# Side-chain replacements in a minibinder against a heme NO-binding protein

The target was a heme NO-binding protein from Sphingomonadales.

Target sequence: MKGVIFNLVEEVVAEAFGADAWDAMLDSAGLDGAYTSLGSYPDAELTALVMAGAGLTGAAPDALVRDIGRLAIPRLEARYPQFFAGAGNARAFILAINTIIHPEVRKLYSGAHCPHFHFATHGRGLILGYDSPRRLCHLAHGFIDGLALRYGEQISVSQPRCMHRGDAMCQLQLDWA

Starting binder sequence: QLSPADLALQERLQREFFVLLINSMFFGDDEEGWARLAPYEPDEKDERLERLRPRLRRRRARGGGSPEEDAAAIRARQ

The two are predicted to dock like this:
Amino acid sequence: MKGVIFNLVEEVVAEAFGADAWDAMLDSAGLDGAYTSLGSYPDAELTALVMAGAGLTGAAPDALVRDIGRLAIPRLEARYPQFFAGAGNARAFILAINTIIHPEVRKLYSGAHCPHFHFATHGRGLILGYDSPRRLCHLAHGFIDGLALRYGEQISVSQPRCMHRGDAMCQLQLDWA
Amino acid sequence: QLSPADLALQERLQREFFVLLINSMFFGDDEEGWARLAPYEPDEKDERLERLRPRLRRRRARGGGSPEEDAAAIRARQ
Repeated sequence: MKGVIFNLVEEVVAEAFGADAWDAMLDSAGLDGAYTSLGSYPDAELTALVMAGAGLTGAAPDALVRDIGRLAIPRLEARYPQFFAGAGNARAFILAINTIIHPEVRKLYSGAHCPHFHFATHGRGLILGYDSPRRLCHLAHGFIDGLALRYGEQISVSQPRCMHRGDAMCQLQLDWA
Repeated sequence: QLSPADLALQERLQREFFVLLINSMFFGDDEEGWARLAPYEPDEKDERLERLRPRLRRRRARGGGSPEEDAAAIRARQ
């Protein structure tokens, strides 16, 4: 996992829980926190930090991951403001992620597991498919919550299928009010 | 003030970095994509390492990480 992701989580945690919270999480996880943006680090370090943060706050780990996702959206907009301004609404933003992924990069992944989101329309709603060894569907749920707040929308998210419940993949169903 | 060409480049770079970030977050690191775009985004490595030097010293003083672990951590961050 790229160090920029750990640095984003540090910013989210510091804003939500104060500057000392990240240091407490690092101490609890036995990590030094020296993440460079372009460095690559084990995914297990993020898992350890989430488990440490859940322990310190009394939150369920999946709830903390969802909150991190929600609170990451304003940090991402501060870094990439033109992407958010160009989208105009949450639906367009979510669909634009798929069109921005270079088609030739998708073709490099042959076989049953393509490492990108799968979108399907259902009436006025969206179905988001997610299949990855990272199993971060609660982070995706949090992102949708953050986008709903950013664009002043009401989005209900249900998970008909979830890898955390033993399903083969995650399926998030998005319904606009 | 940015020229129209510089504004167009900035918008393209923001889109590409955002896609790389989302993919690196949810699926896995695209090292080729990051290497292509790295020259266009500031590397905060030195500033982050300077902020963390006091923490690394405190950790060693408390009997935290070993010299071997500290050296490995520094090398891994290159």

All structures and changes in binding described here were predicted by computer rather than measured at the bench.

1. Q14R and L21M, both in the binder's first helix, together left predicted binding unchanged. Gln14 had rested against the target's Gln82, whereas Arg14 only grazed Tyr80 and Phe83. Met21 kept leucine's contacts with target Val4 and Tyr80 and traded Ile5 for Leu76, so a hydrophobic side chain still covered this patch. The starting design remained the current lead.

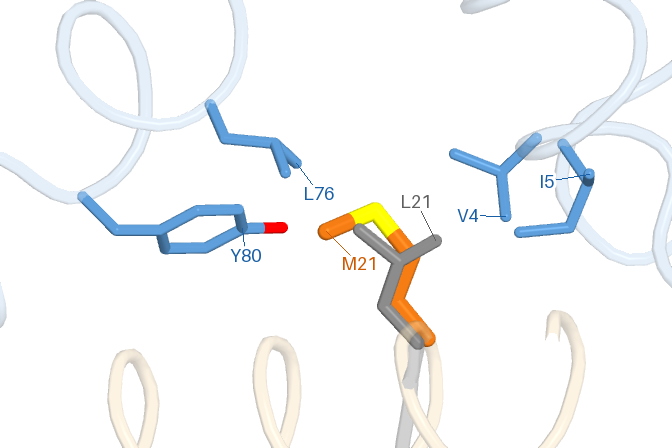
L21M beside target Val4, Ile5, Leu76 and Tyr80, with the old side chain in gray, the new one in orange and target residues in blue. These views use one predicted model apiece and draw its polar contacts as dashes; the discussion ignores those that don't recur across predictions.

2. E11N, in the first helix, made no appreciable difference to predicted affinity. Asn11 lay against the target's Gln82 just as Glu11 had, which suggested that this contact did not need a negative charge. The replacement was not kept.

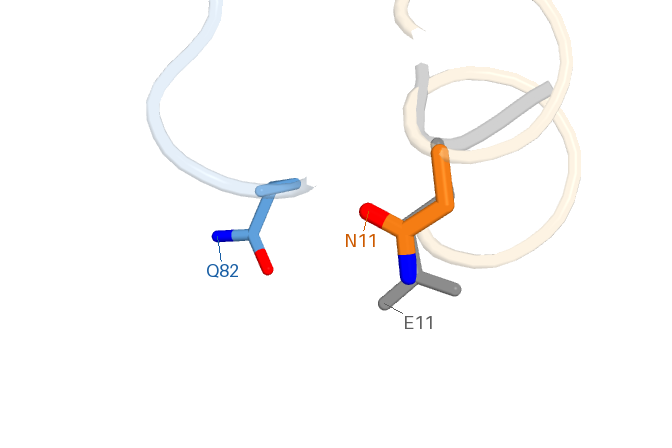
E11N beside target Gln82.

3. R48G, in the third helix, was predicted to weaken binding greatly. Arg48 had formed a salt bridge with the target's Glu10 and hydrogen bonds to Asn7 and the backbone of Tyr35. Glycine has no side chain to do this work and also tends to destabilize helices. Either effect could have mattered, but the variant could not be placed reliably on the target. It was dropped.

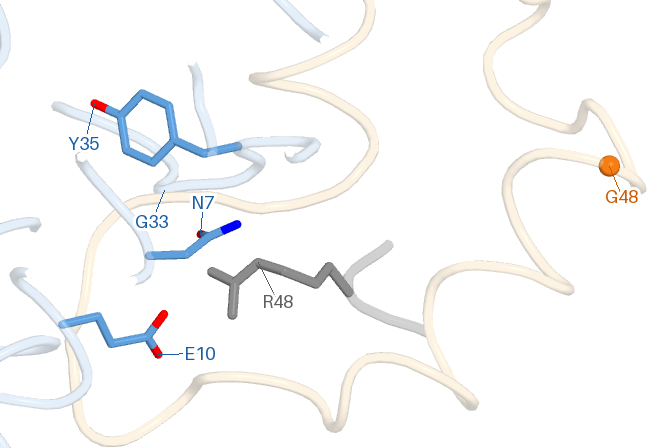
R48G, with the variant laid onto the earlier design's pose, near target Asn7, Glu10, Gly33 and Tyr35.

4. With E31D, in the second helix, predicted binding stayed about the same. Glu31 had made a salt bridge to the target's Lys2 and a hydrogen bond to Ser40, while the shorter aspartate held no lasting contact. Those polar interactions apparently added little, as is common where water competes for the same groups. The current lead kept Glu31.

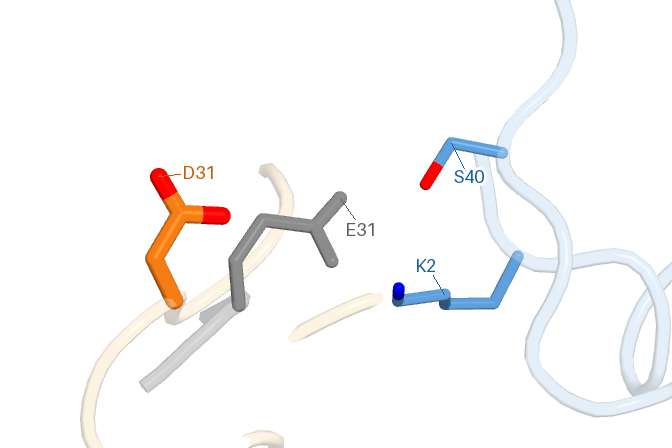
E31D near target Lys2 and Ser40.

5. F27Y, at the end of the first helix, was expected neither to help nor to hurt. The ring still lay against target Pro115, His116, Phe117, Tyr130 and Ser132, and tyrosine added hydrogen bonds to the backbone of His116 and Phe117. These may only have repaid the cost of stripping water from the hydroxyl. The variant was set aside.

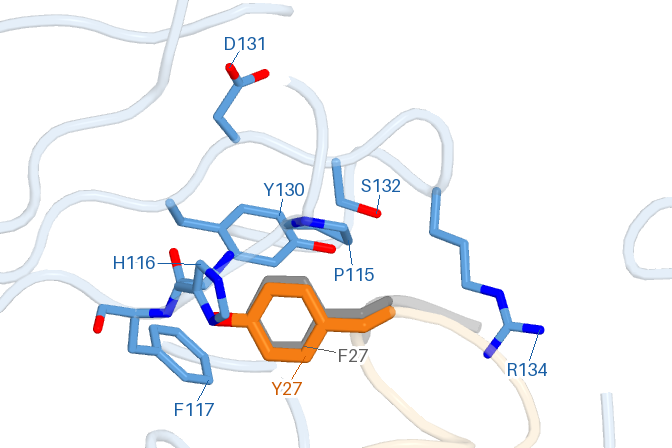
F27Y among target Pro115, His116, Phe117, Tyr130 and Ser132.

6. Pairing Q14A with S24N in the first helix left predicted affinity level. Ala14 gave up the contact with target Gln82 and only brushed Tyr80. Asn24 preserved the backbone hydrogen bond to target Arg134, touched Lys2 and Ile5, and bonded to the Lys2 backbone, while the binder's Asp29 stopped packing against Lys2. Gains and losses may have cancelled, or all may have been small. Neither replacement was carried forward.

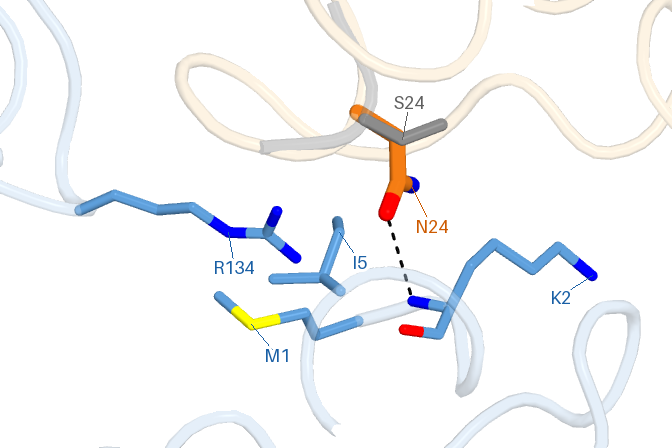
S24N beside target Met1, Lys2, Ile5 and Arg134.

7. Predicted binding was also unchanged by R55K, in the third helix. Arg55 had leaned on target Asp23 and Leu26 and formed salt bridges with Asp23 and Asp27. Lys55 paired with target Glu10 instead, so this acidic surface seemed to offer a positive side chain alternative partners. Arginine was retained.

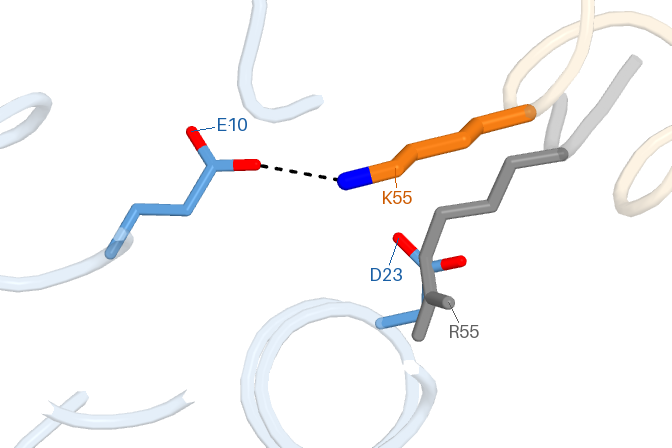
R55K, with the old binder laid onto the new pose, near target Glu10 and Asp23.

8. F26Y, late in the first helix, had little effect on predicted affinity. Phe26 had nestled among target Phe117, Tyr130, Leu139, Ala140 and Phe143, with backbone hydrogen bonds to Tyr130 and Ser132. Of these partners Tyr26 kept Leu139 and Phe143, and it reached the backbone of target Gly69 with a hydrogen bond. The pocket appeared to accept either ring, through different contacts. The current lead did not change.

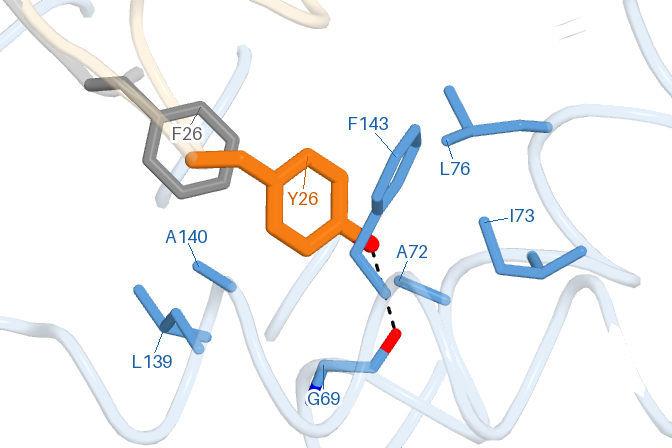
F26Y among target Gly69, Leu139, Ala140 and Phe143.

9. M25D, also in the first helix, lowered predicted affinity sharply. Met25 had sat against the target's Ile5, Leu139 and Phe143, all hydrophobic. No dependable bound arrangement emerged for the variant, so its contacts were unknown. A short, charged aspartate would probably both underfill this site and pay heavily for leaving water. It was discarded.

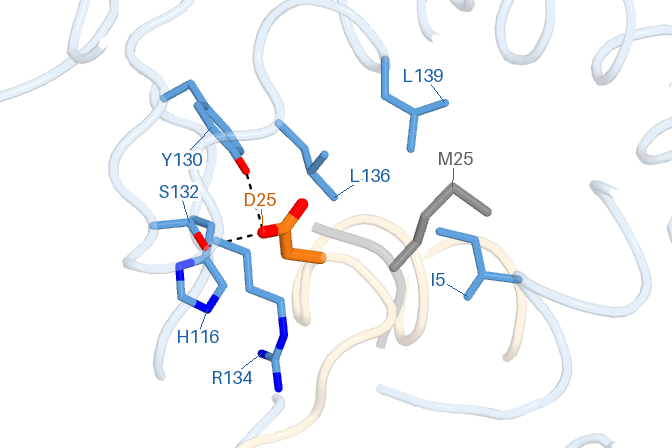
M25D near target Ile5, Tyr130, Arg134, Leu136 and Leu139.

10. F18L, midway along the first helix, left predicted binding much as it was. Leu18 maintained the contacts with target Tyr80, Phe83 and Phe93 and added Leu76, while the binder's Val19 and Ile22 picked up target Ile97. Hydrophobic bulk therefore seemed sufficient here, even without a ring. The starting design was still the current lead.

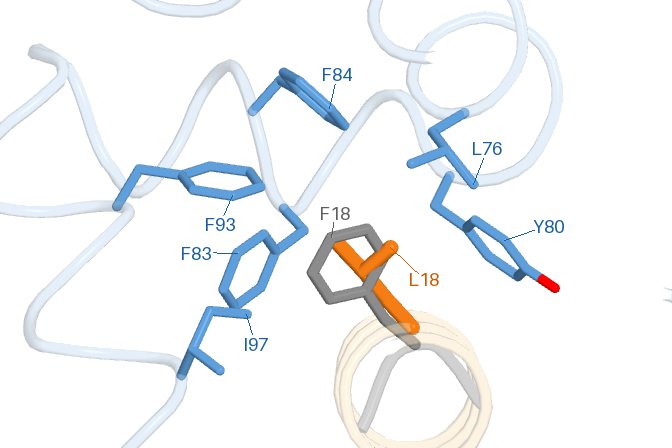
F18L among target Leu76, Tyr80, Phe83, Phe84, Phe93 and Ile97.

11. L21M in the first helix and E44P in the third were together predicted to strengthen binding. Met21 touched the same target residues as leucine, namely Val4, Ile5 and Tyr80. Glu44 had only skimmed target Ser37, and Pro44 made no persistent contact, so the contacts did not explain the gain. Proline can favor the start of a helix and may have steadied this one, but neither replacement was tested alone. Both were carried forward in the new current lead.

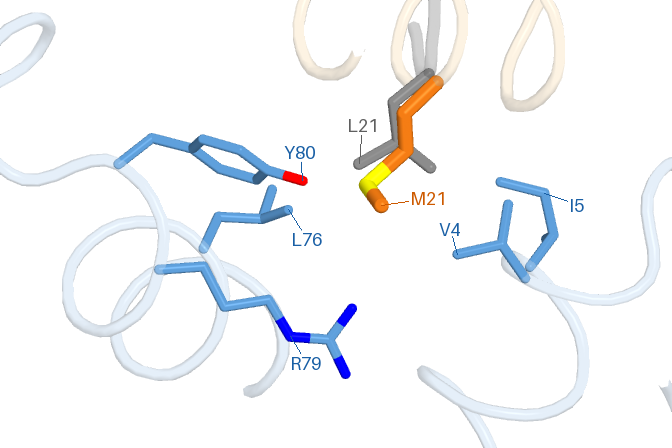
L21M beside target Val4, Ile5, Leu76, Arg79 and Tyr80.

12. R77I, in the fourth helix, brought a large increase in predicted affinity. Arg77 had formed a salt bridge with target Asp32 in the starting design, but it had no stable partner on the target in the current lead. Ile77 settled against target Asp32 and Ala34. A compact nonpolar side chain may have suited this spot better than a long, mobile, charged one, although contacts also shifted along the binder's first helix. This variant became the current lead.

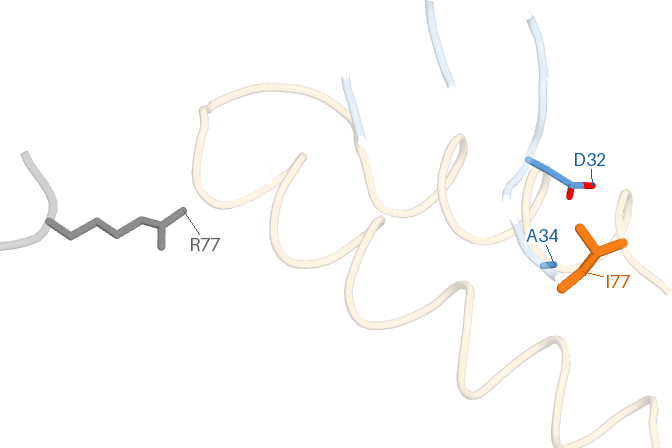
R77I, with the old binder laid onto the new pose, beside target Asp32 and Ala34.

13. Predicted binding was improved by F17R, in the first helix. In the current lead Phe17 had touched the target's Val4. Arg17 lay along target Tyr80 and hydrogen-bonded to both Tyr80 and Ser37, and the binder's Asn23 gained a bond to the backbone of target Ile101. Arginine combines a nonpolar stem with a hydrogen-bonding tip, and these benefits presumably outweighed repulsion from the target's nearby Arg79. F17R joined L21M, E44P and R77I in the current lead.

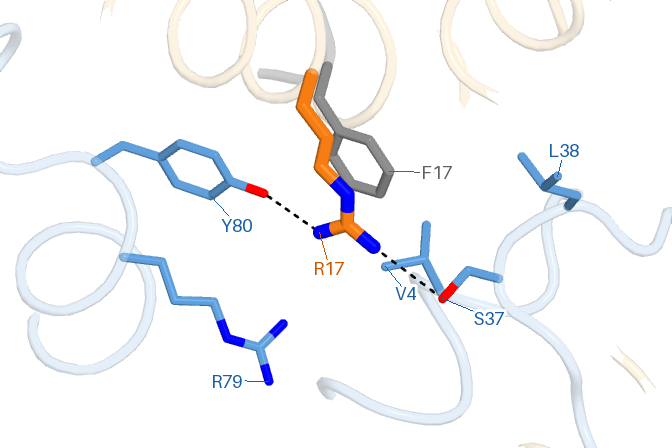
F17R near target Val4, Ser37, Leu38, Arg79 and Tyr80.

14. F18I and M21R, about a turn apart in the first helix, greatly reduced predicted binding. Ile18 held on to target Leu76, Tyr80, Phe83 and Phe84 but lost Ile100. Met21 had packed against target Val4 and Tyr80. Arg21 still touched Val4 and now hydrogen-bonded to Tyr80, while the binder's Arg17 lost its own bond to that tyrosine. Placing a charge on a hydrophobic patch was a plausible cause, though this variant could not separate the two replacements. Neither was kept.

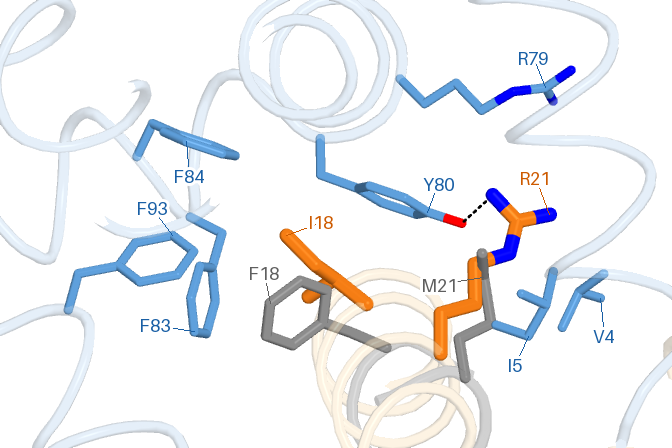
F18I and M21R among target Val4, Ile5, Arg79, Tyr80, Phe83 and Phe84.

15. The first-helix pair R15I and I22M was expected to hurt binding. Ile15 touched target Phe83, as arginine had. Ile22 had spanned target Ile101 and Phe143, but Met22 reached only Phe143, and the binder's Asn23 lost its hydrogen bond to the Ile101 backbone. A looser fit around Ile101 may have been responsible, although a cost from R15I could not be excluded. The current lead stood.

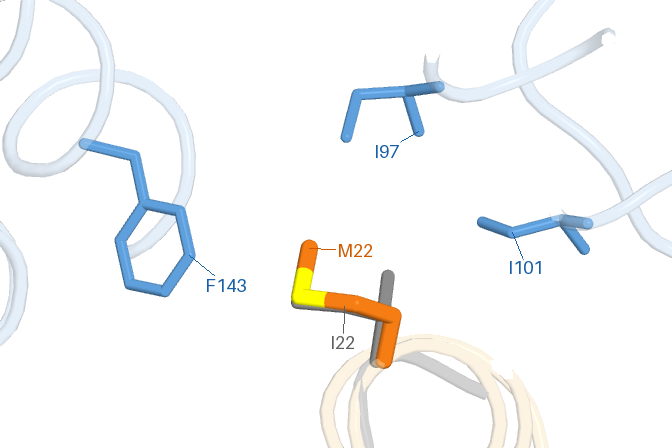
I22M beside target Ile97, Ile101 and Phe143.

16. With D29L in the loop after the first helix and E31R in the second helix, predicted affinity decreased. Asp29 had formed a salt bridge with target Arg134 and bonded to the backbone of Met1, whereas Leu29 touched only target Leu108. Arg31 lost glutamate's links to target Lys2 and Ser40 and found no steady substitute. Removing both acids and adding a positive charge probably suited this basic patch poorly, but each replacement's share was unclear. Both were dropped.

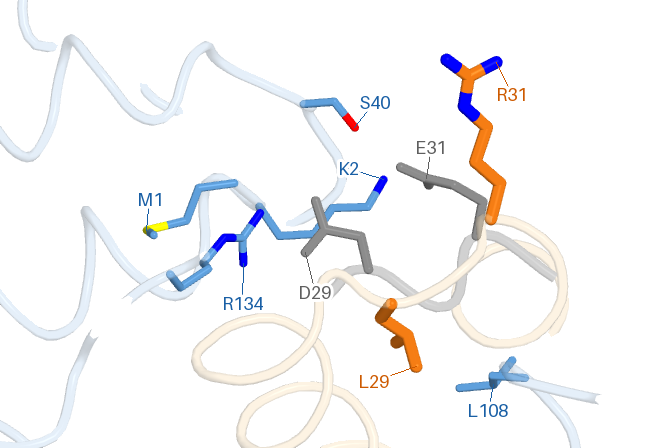
D29L and E31R near target Met1, Lys2, Ser40, Leu108 and Arg134.

17. M21R alone, in the first helix, made predicted affinity far lower. Arg21 kept methionine's contacts with target Val4 and Tyr80, added Ile5 and hydrogen-bonded to Tyr80. However, it brought a positive charge onto this hydrophobic patch, close to target Arg79, and the binder's Arg17 lost its bonds to target Ser37 and Tyr80. Burying the charge and disturbing Arg17 likely cost more than the added contacts returned. M21R could thus have accounted for the loss in variant 14 by itself, and it was not kept.

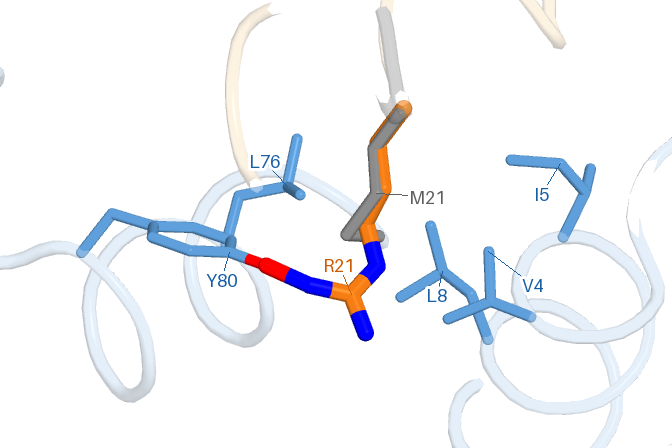
M21R among target Val4, Ile5, Leu8, Leu76 and Tyr80.

The best design overall was variant 13, which carried F17R, L21M, E44P and R77I. Its predicted binding was far stronger than that of the starting design, and its interface was modelled with confidence.

Final binder sequence: QLSPADLALQERLQRERFVLMINSMFFGDDEEGWARLAPYEPDPKDERLERLRPRLRRRRARGGGSPEEDAAAIRAIQ

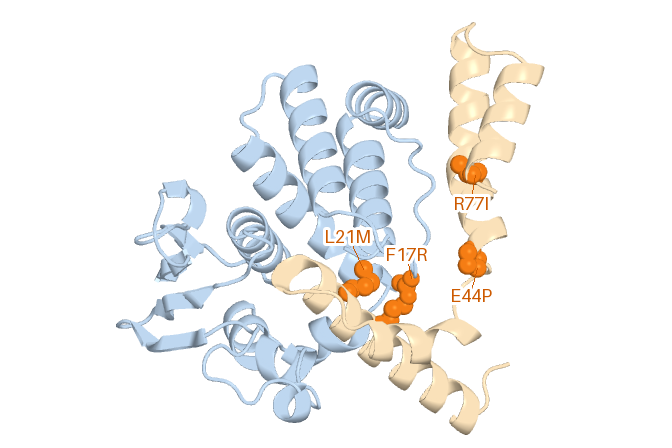
The whole final complex, with the target in pale blue, the binder in pale orange and the side chains that differ from the start as orange spheres.

Against this target, the predictions favored a hydrophobic face on the binder's first helix. Phe18 and Met21 covered the region around target Tyr80, Ile22, Met25 and Phe26 gathered around target Phe143, and Phe27 lay against target Pro115 to Phe117. Conservative replacements were tolerated, including leucine at 18 and tyrosine at 26 or 27. Beside this face, position 17 did better with an arginine able to hydrogen-bond to target Ser37 and Tyr80.

Around that core, the predictions favored complementary charge: an acidic Asp29 and Glu31 region facing target Lys2 and Arg134, and basic third-helix residues facing target Glu10, Asp23 and Asp27. Arginine was much preferred to glycine at binder position 48, although Arg51 had taken over the contacts with target Asn7 and Glu10 in the final model. Isoleucine was strongly preferred to arginine at 77, even though its contacts did not persist in that model, and Pro44 was favored in combination with Met21.

The changes most clearly predicted to harm binding were charges within the hydrophobic face, as in M21R and M25D, and glycine at 48. The pairs R15I with I22M and D29L with E31R were also disfavored. Extra hydrogen bonds alone were no assurance of higher predicted affinity.